User: My target is the clostridial endoribonuclease YbeY: MIEISMETVAPGGLDVEGAIGRAGQFALEQEGQGDAWLSVQVVDDEAIRVLNRDFRALDRPTDVLSFPMEEGAQIAAIPDGFLGDIVISLDKALAQAMEYGHSPVRELSFLTVHGVLHLLGYDHMEPGEAAQMYSRQEEILEKMGVLR

My starting design is an 89-residue minibinder: SDEVRADQLERIGTIFGLAIHLMETAVRNAELAKEMGKSEETVRKFAEAAVYYFKLIEKMYDLYRFYIEGGEDLADLIEELRKLFKVKA

Folding the sequences together gives this model.
Amino acid sequence: MIEISMETVAPGGLDVEGAIGRAGQFALEQEGQGDAWLSVQVVDDEAIRVLNRDFRALDRPTDVLSFPMEEGAQIAAIPDGFLGDIVISLDKALAQAMEYGHSPVRELSFLTVHGVLHLLGYDHMEPGEAAQMYSRQEEILEKMGVLR
Amino acid sequence: SDEVRADQLERIGTIFGLAIHLMETAVRNAELAKEMGKSEETVRKFAEAAVYYFKLIEKMYDLYRFYIEGGEDLADLIEELRKLFKVKA
């Protein structure tokens, strides 16, 4: 289950919530996690820049940030099936779609799948991890029928 | 310096702001799910997420009080607050 919060205004004629919802749910199902749930916040470049600065010490916008739930923290039991939160910059998604020659739907789908895989424990800090994660992203997007 | 302290307090505010926003989003989603007639299980899941983030904020506030009341270095507080989150890009 994908719960989406729009914190910025989408262009007319672009179903941002639909694109993210379909891509996120499909990615969960492909990973055998169809009963899992997560939230997505859609923000502008300034909002994600502040988060990137304060959580990663990188004072620049990025396209997506993922906040996985941490087990074993001295806070509380993690709700069953809750994977955490994803933050997507709509500004970055639209700019990258234009730069790469992709549709906005394709780019939003890519960023959503990327964020979902991070919440599921995939990473790309090591070359072997990167190859595995990016290969899985590509497989999921191909199965969705979303054009490159 | 006062400028360094002001910057540190702003950064602390950003980290708290994320946790508060996540809690408020979970509360709003629980309320919306109830209004839309979604299952009691769906409503409960969002309510449980709100409780989780509320408890996270309580822990963050305890850390804040410890550092402020102890006159401790706010840079250390910022690092302790960041450790409560995992972030990936």
């Amino acid at each position: 289950m994908i719960e989406i919060s729009m914190e910025t205004v989408a262009p007319g004629g672009l179903d941002v919530e639909g694109a993210i919802g379909r891509a996120g749910q499909f990615a969960l199902e492909q990973e055998g996690q169809g009963d899992a749930w997560l939230s997505v916040q859609v923000v502008d470049d300034e909002a994600i820049r502040v988060l990137n600065r304060d959580f990663r010490a990188l004072d620049r916008p990025t396209d997506v940030l993922s906040f996985p739930m941490e087990e074993g923290a001295q806070i509380a039991a993690i709700p069953d099936g809750f994977l955490g939160d994803i933050v997507i910059s709509l500004d970055k998604a639209l700019a990258q779609a234009m730069e790469y020659g992709h549709s906005p739907v394709r780019e939003l789908s890519f960023l959503t799948v990327h964020g979902v895989l991070h919440l599921l424990g995939y990473d790309h800090m090591e070359p072997g991890e990167a190859a595995q994660m990016y290969s899985r992203q590509e497989e999921i997007l191909e199965k969705m029928g979303v054009l490159r | 310096s006062d400028e360094v302290r002001a910057d540190q307090l702003e950064r602390i505010g950003t980290i708290f702001g994320l946790a508060i926003h996540l809690m408020e989003t979970a509360v709003r989603n629980a309320e919306l799910a109830k209004e839309m007639g979604k299952s009691e299980e769906t409503v409960r899941k969002f309510a449980e997420a709100a409780v989780y983030y509320f408890k996270l904020i309580e822990k963050m506030y305890d850390l804040y009080r410890f550092y402020i009341e102890g006159g401790e270095d706010l840079a250390d507080l910022i690092e302790e607050l960041r450790k409560l989150f995992k972030v990936k890009a």

How does it sit?

Model: Its first helix runs across target D54, F55, F67 and D85, and its second covers target W37 and F82. Its tail pairs backbone to backbone with target S66 and ends at target H114, H118 and H124. All structures and outcomes here are predictions, with no measurements behind them.

User: L22->R with F46->V: keep or toss, binding-wise?

Model: Either. Predicted binding is about the same, so the start remains the working design. Binder R22 adds a salt bridge to target D85 and a hydrogen bond to the target F67 backbone. The smaller V46 retains target W37 but loses M1 and E3. Gain and loss may cancel.

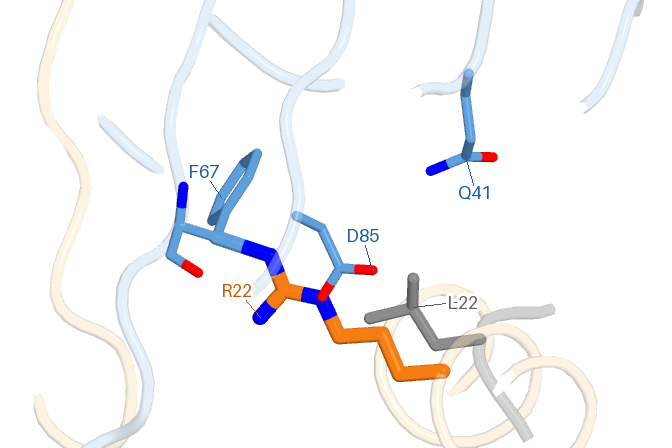
L22->R near target Q41, F67 and D85, with the old side chain gray, the new one orange and target residues blue. Only one of the repeated predictions is pictured each time, with dashes for its possible hydrogen bonds; the text goes by what most predictions agree on, which may be fewer bonds.

User: Tell me whether L22->M with N29->F affects binding.

Model: It seems to: predicted binding improves greatly, and this mutant becomes the working design. Binder M22 reaches beyond target D85 to F82 and G84. Where N29 met only target E3, F29 also lies against W37, L38 and F82. Burying this aromatic patch plausibly helps, though neither replacement can be credited alone.

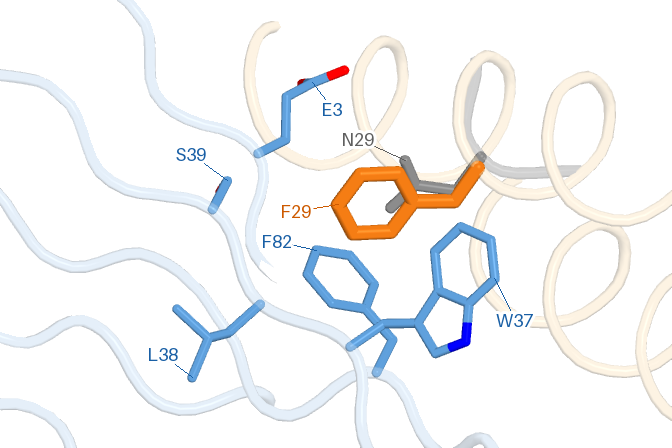
N29->F near target E3, W37 and F82, with the old binder laid onto the new pose.

User: Do I15->L, F85->N and K88->E make the association more or less stable?

Model: Far less stable, as modelled, so they are dropped. Binder L15 and N85 retain target F55, adding D54 and F67 respectively. Binder E88 keeps the backbone pairing but leaves target P68 and brings negative charge near D123, a possible source of repulsion.

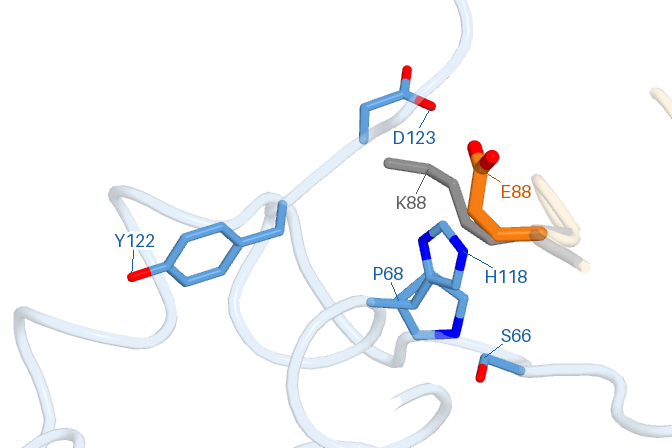
K88->E near target S66, P68, H118 and D123.

User: What would you expect from K88->Y?

Model: Expect stronger binding, probably; it joins the working design. Tyrosine preserves lysine's contacts with target S66, P68 and H118 and also rests against D123. Its broad, uncharged ring may fill this site better.

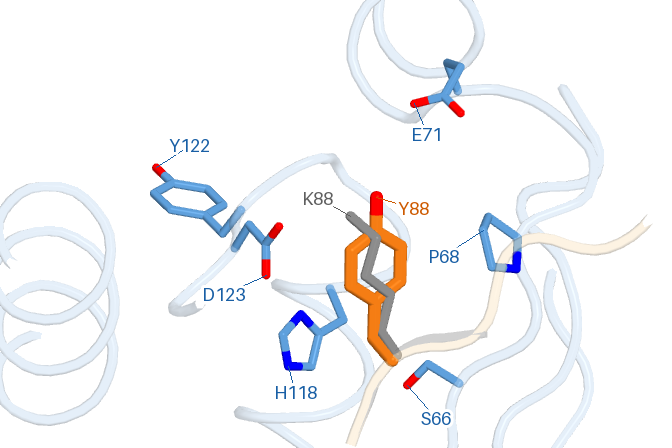
K88->Y near target S66, P68, H118 and D123.

User: What is your best estimate for H21->N, M36->Y and V87->Q?

Model: They weaken binding greatly, by this prediction, and are discarded. Binder N21 holds target Q41 but loses the hydrogen bond to D85, while Y36 trades target W37 for M1. Polar Q87 gives up valine's seat among target F55, R56 and F67. The whole binder shifts, perhaps because an anchor is gone.

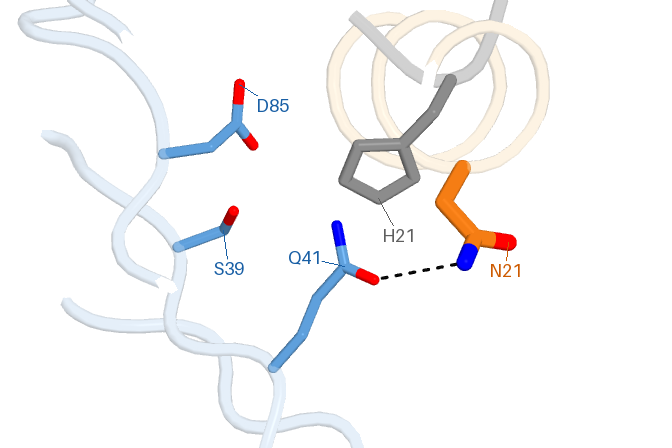
H21->N near target S39, Q41 and D85.

User: T14->V, I15->R and F29->M: keep or toss?

Model: Toss; predicted binding worsens sharply. Binder V14 lacks the hydroxyl that bonded to target D54, although R15 forms a salt bridge there. Binder M29 loses the ring's contacts with target L38 and F82. The new charge pair apparently cannot compensate.

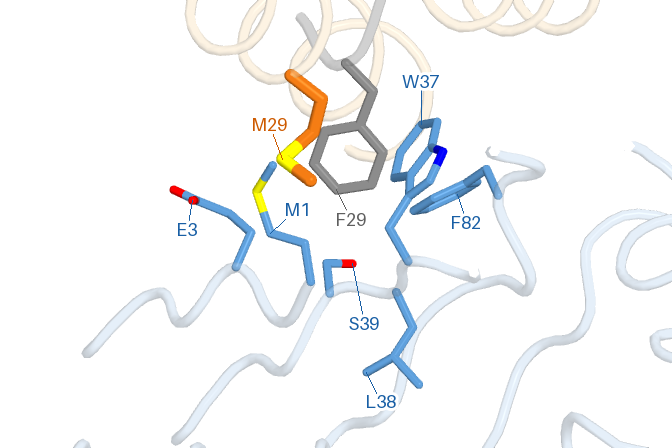
F29->M near target E3, W37, L38 and F82.

User: Tell me whether R11->Y, L32->V and F46->W affect binding.

Model: They seem to: modelled binding weakens greatly, so the working design stands. Binder Y11 hydrogen-bonds to target R53 but forfeits the salt bridge with D54. Binder V32 still touches target W37, and W46 adds target G81. The lost charge pair or tryptophan's bulk could be responsible.

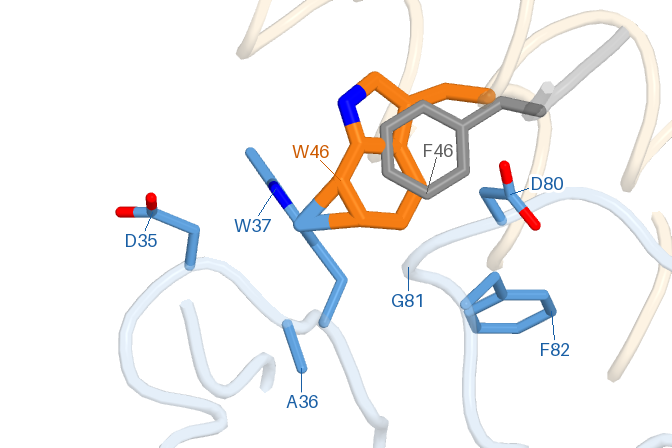
F46->W near target W37, G81 and F82.

User: Do L18->H, F46->L and K86->P make the association more or less stable?

Model: More stable, as computed, and all three carry forward. Each retains its target partners: F55 and F67 for H18, W37 and F82 for L46, and P68 and E71 for P86. Other contacts come and go without clearly explaining the gain. Proline may stiffen the tail, but its effect is not isolated.

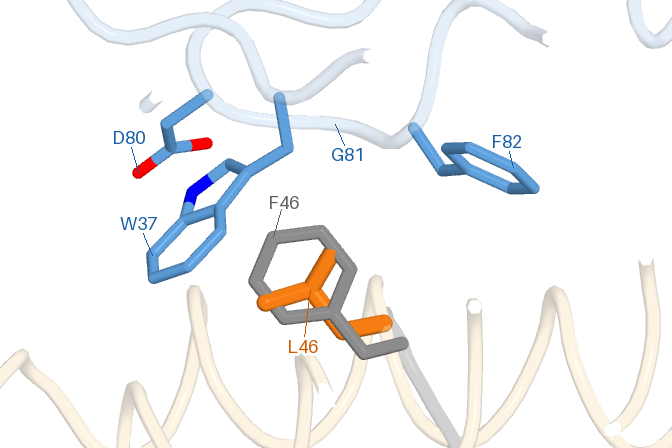
F46->L near target W37 and F82.

User: What would you expect from L46->W, A49->V and A89->L?

Model: Expect much weaker binding; this mutant is set aside. Binder W46 adds target I78 and G81, V49 swaps target M69 for I78, and L89 reaches target R56 and T62. Meanwhile, binder A26 loses target F82. All three side chains grow, so crowding may outweigh the added contacts.

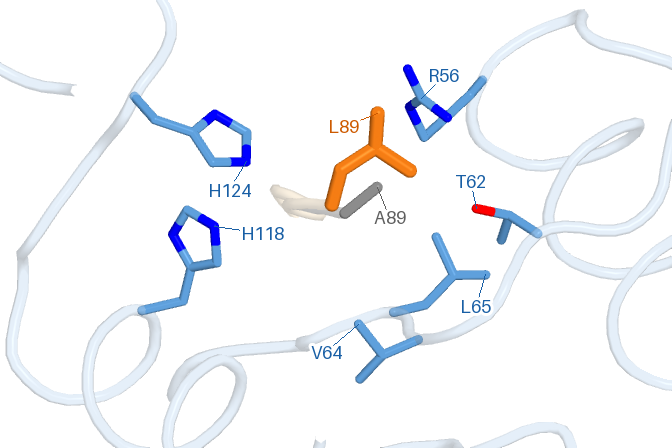
A89->L near target R56, T62, H118 and H124.

User: Could you estimate whether I15->P with F29->T strengthens, weakens or preserves binding?

Model: Weakens, by this prediction, so neither stays. Binder P15 still meets target F55, but proline tends to disrupt helices. The small T29 loses target L38, S39 and F82, again suggesting that a ring suits this patch.

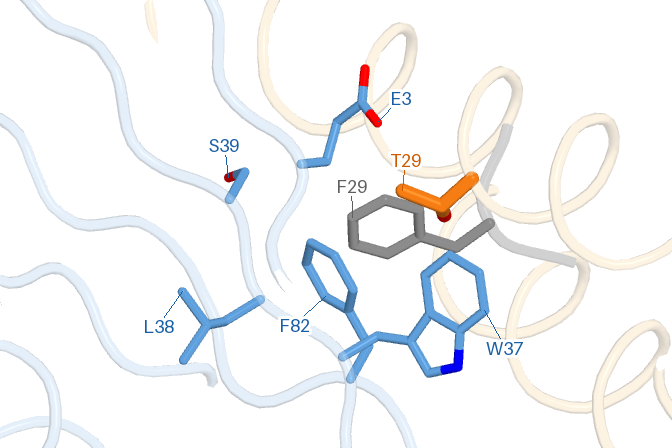
F29->T near target W37, L38, S39 and F82.

User: P86->K with Y88->K: keep or toss?

Model: Either. Predicted binding hardly changes, and the working design keeps P86 and Y88. Where proline rested on target P68 and E71, K86 only grazes target S66 and P68. Binder K88 loses target P68, E71 and H124 but retains H118 and the S66 backbone pairing, which may be enough here.

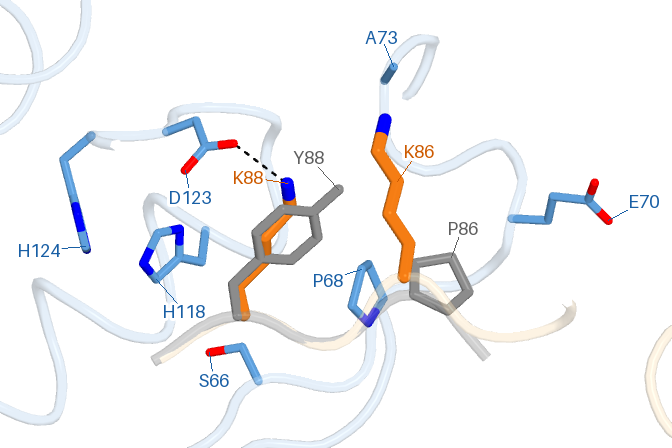
Y88->K and P86->K near target S66, P68 and H118.

User: Tell me whether H18->I with A49->L affects binding.

Model: It seems to: computed binding weakens greatly, and both are dropped. Binder I18 adds target L51, while L49 keeps target M69 and F82. However, binder L46 loses target F82, and binder Y52 loses target M69. The larger L49 may be pushing its neighbours away.

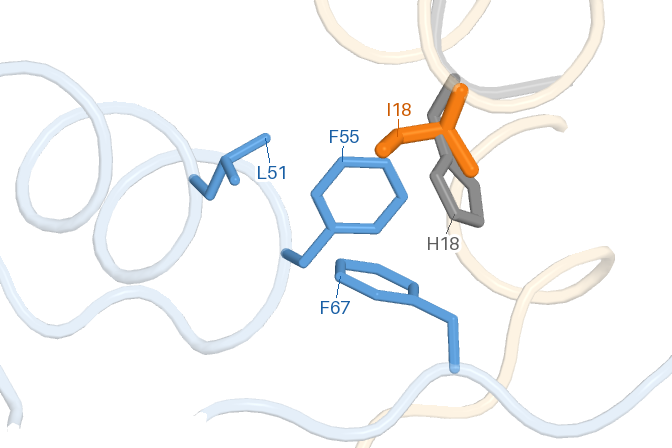
H18->I near target L51, F55 and F67.

User: Do T25->Y, Y53->F and R82->Y make the association more or less stable?

Model: Less stable, as predicted, so none is kept. Binder Y25 adds target E3 and S39, and binder Y82 bonds to the backbone of target D54 instead of F55. Binder F53 loses target F82, while binder A49 and Y52 leave target M69. A looser second helix may be the cost.

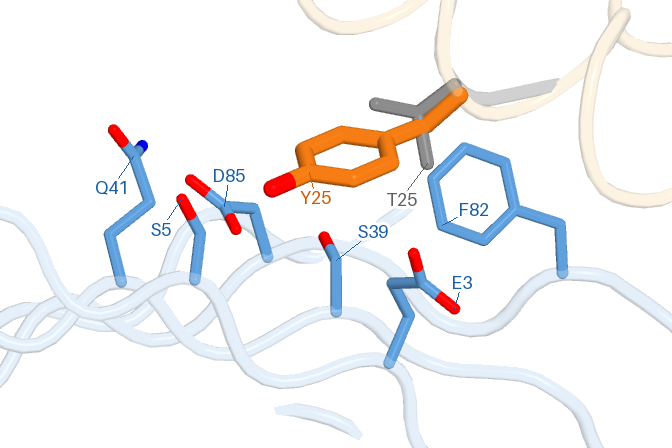
T25->Y near target E3, S39 and F82.

User: What would you expect from A33->V with Y52->P?

Model: Expect far weaker binding, leaving the working design unchanged. Binder V33 touches target W37 as alanine did, but P52 loses tyrosine's hold on target M69. Proline also lacks a backbone amide hydrogen and probably distorts the second helix.

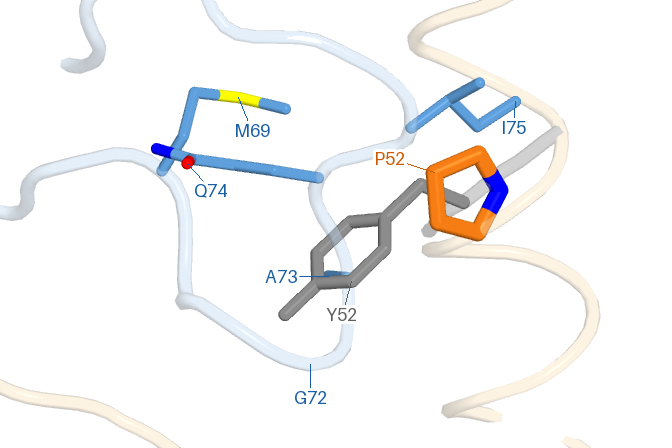
Y52->P near target M69, A73 and I75.

User: What is your best estimate for Y88->H?

Model: It preserves binding, by this prediction, and Y88 stays. Histidine gives up target H124 and the hydrogen bond to E71, but keeps S66, P68 and H118. Those extra tyrosine contacts therefore seem dispensable.

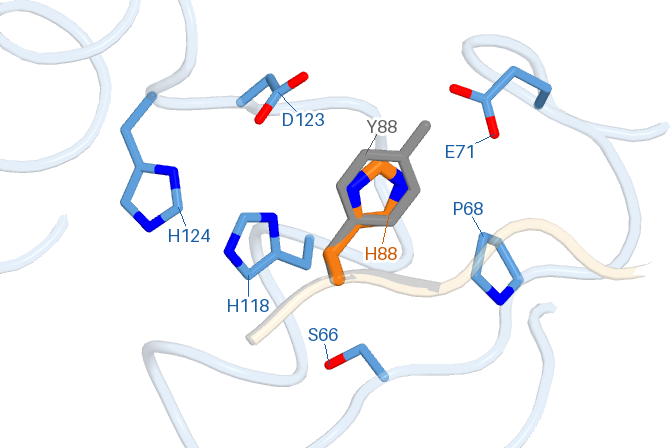
Y88->H near target S66, P68, E71 and H118.

User: R28->H, A33->S and V87->R: keep or toss?

Model: Toss; predicted binding worsens. Binder H28 exchanges a salt bridge with target E3 for a hydrogen bond, and S33 stays on target W37. Binder R87 abandons target F55, R56, L65 and F67 to pair with D123, and the tail's backbone bond to target S66 disappears. Unseating the tail is a likely contributor.

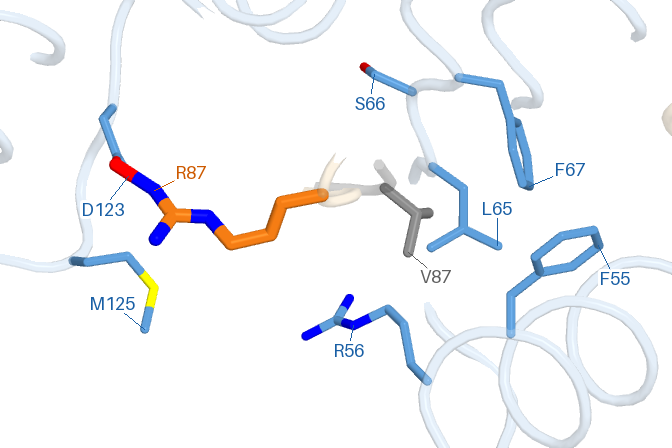
V87->R near target F55, S66, F67 and D123.

User: Which design comes out best, and what does this target want?

Model: The best carries L18->H, L22->M, N29->F, F46->L, K86->P and K88->Y: SDEVRADQLERIGTIFGHAIHMMETAVRFAELAKEMGKSEETVRKLAEAAVYYFKLIEKMYDLYRFYIEGGEDLADLIEELRKLFPVYA

It is predicted to bind far better than the start, with a confidently modelled interface.

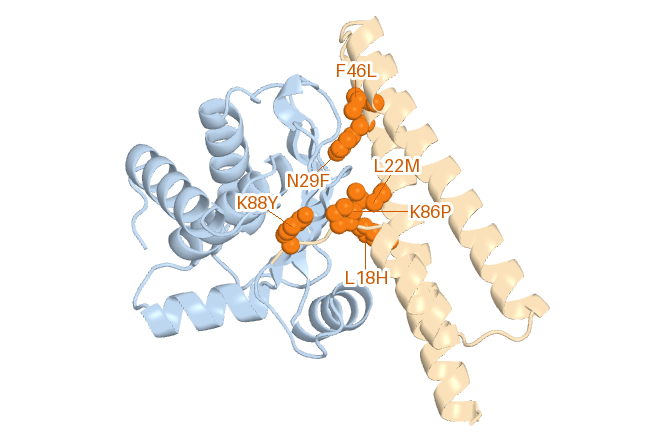
The final complex, with the target pale blue, the binder pale orange and side chains that differ from the start as orange spheres.

Most mutants combine replacements, so preferences at single positions are inferences. The predictions favor covering target W37 and F82 with an aromatic ring at binder position 29, supported by nonpolar M22 and L46. They favor a small A49, with binder Y52 and Y53 lying on target M69. The favored polar links run from binder R11 and T14 to target D54, and from binder H21 to target Q41 and D85.

In the tail, they favor a compact, nonpolar V87 against target F55 and F67, plus backbone pairing with target S66. Tyrosine at binder position 88 beats lysine as a lone replacement, though histidine, or lysine alongside K86, later does about as well.

The replacements to avoid, each seen only in combination, are proline at helical positions 15 and 52, tryptophan at 46, larger residues at 49, polar or charged residues at 87, and an acid at 88 beside target D123.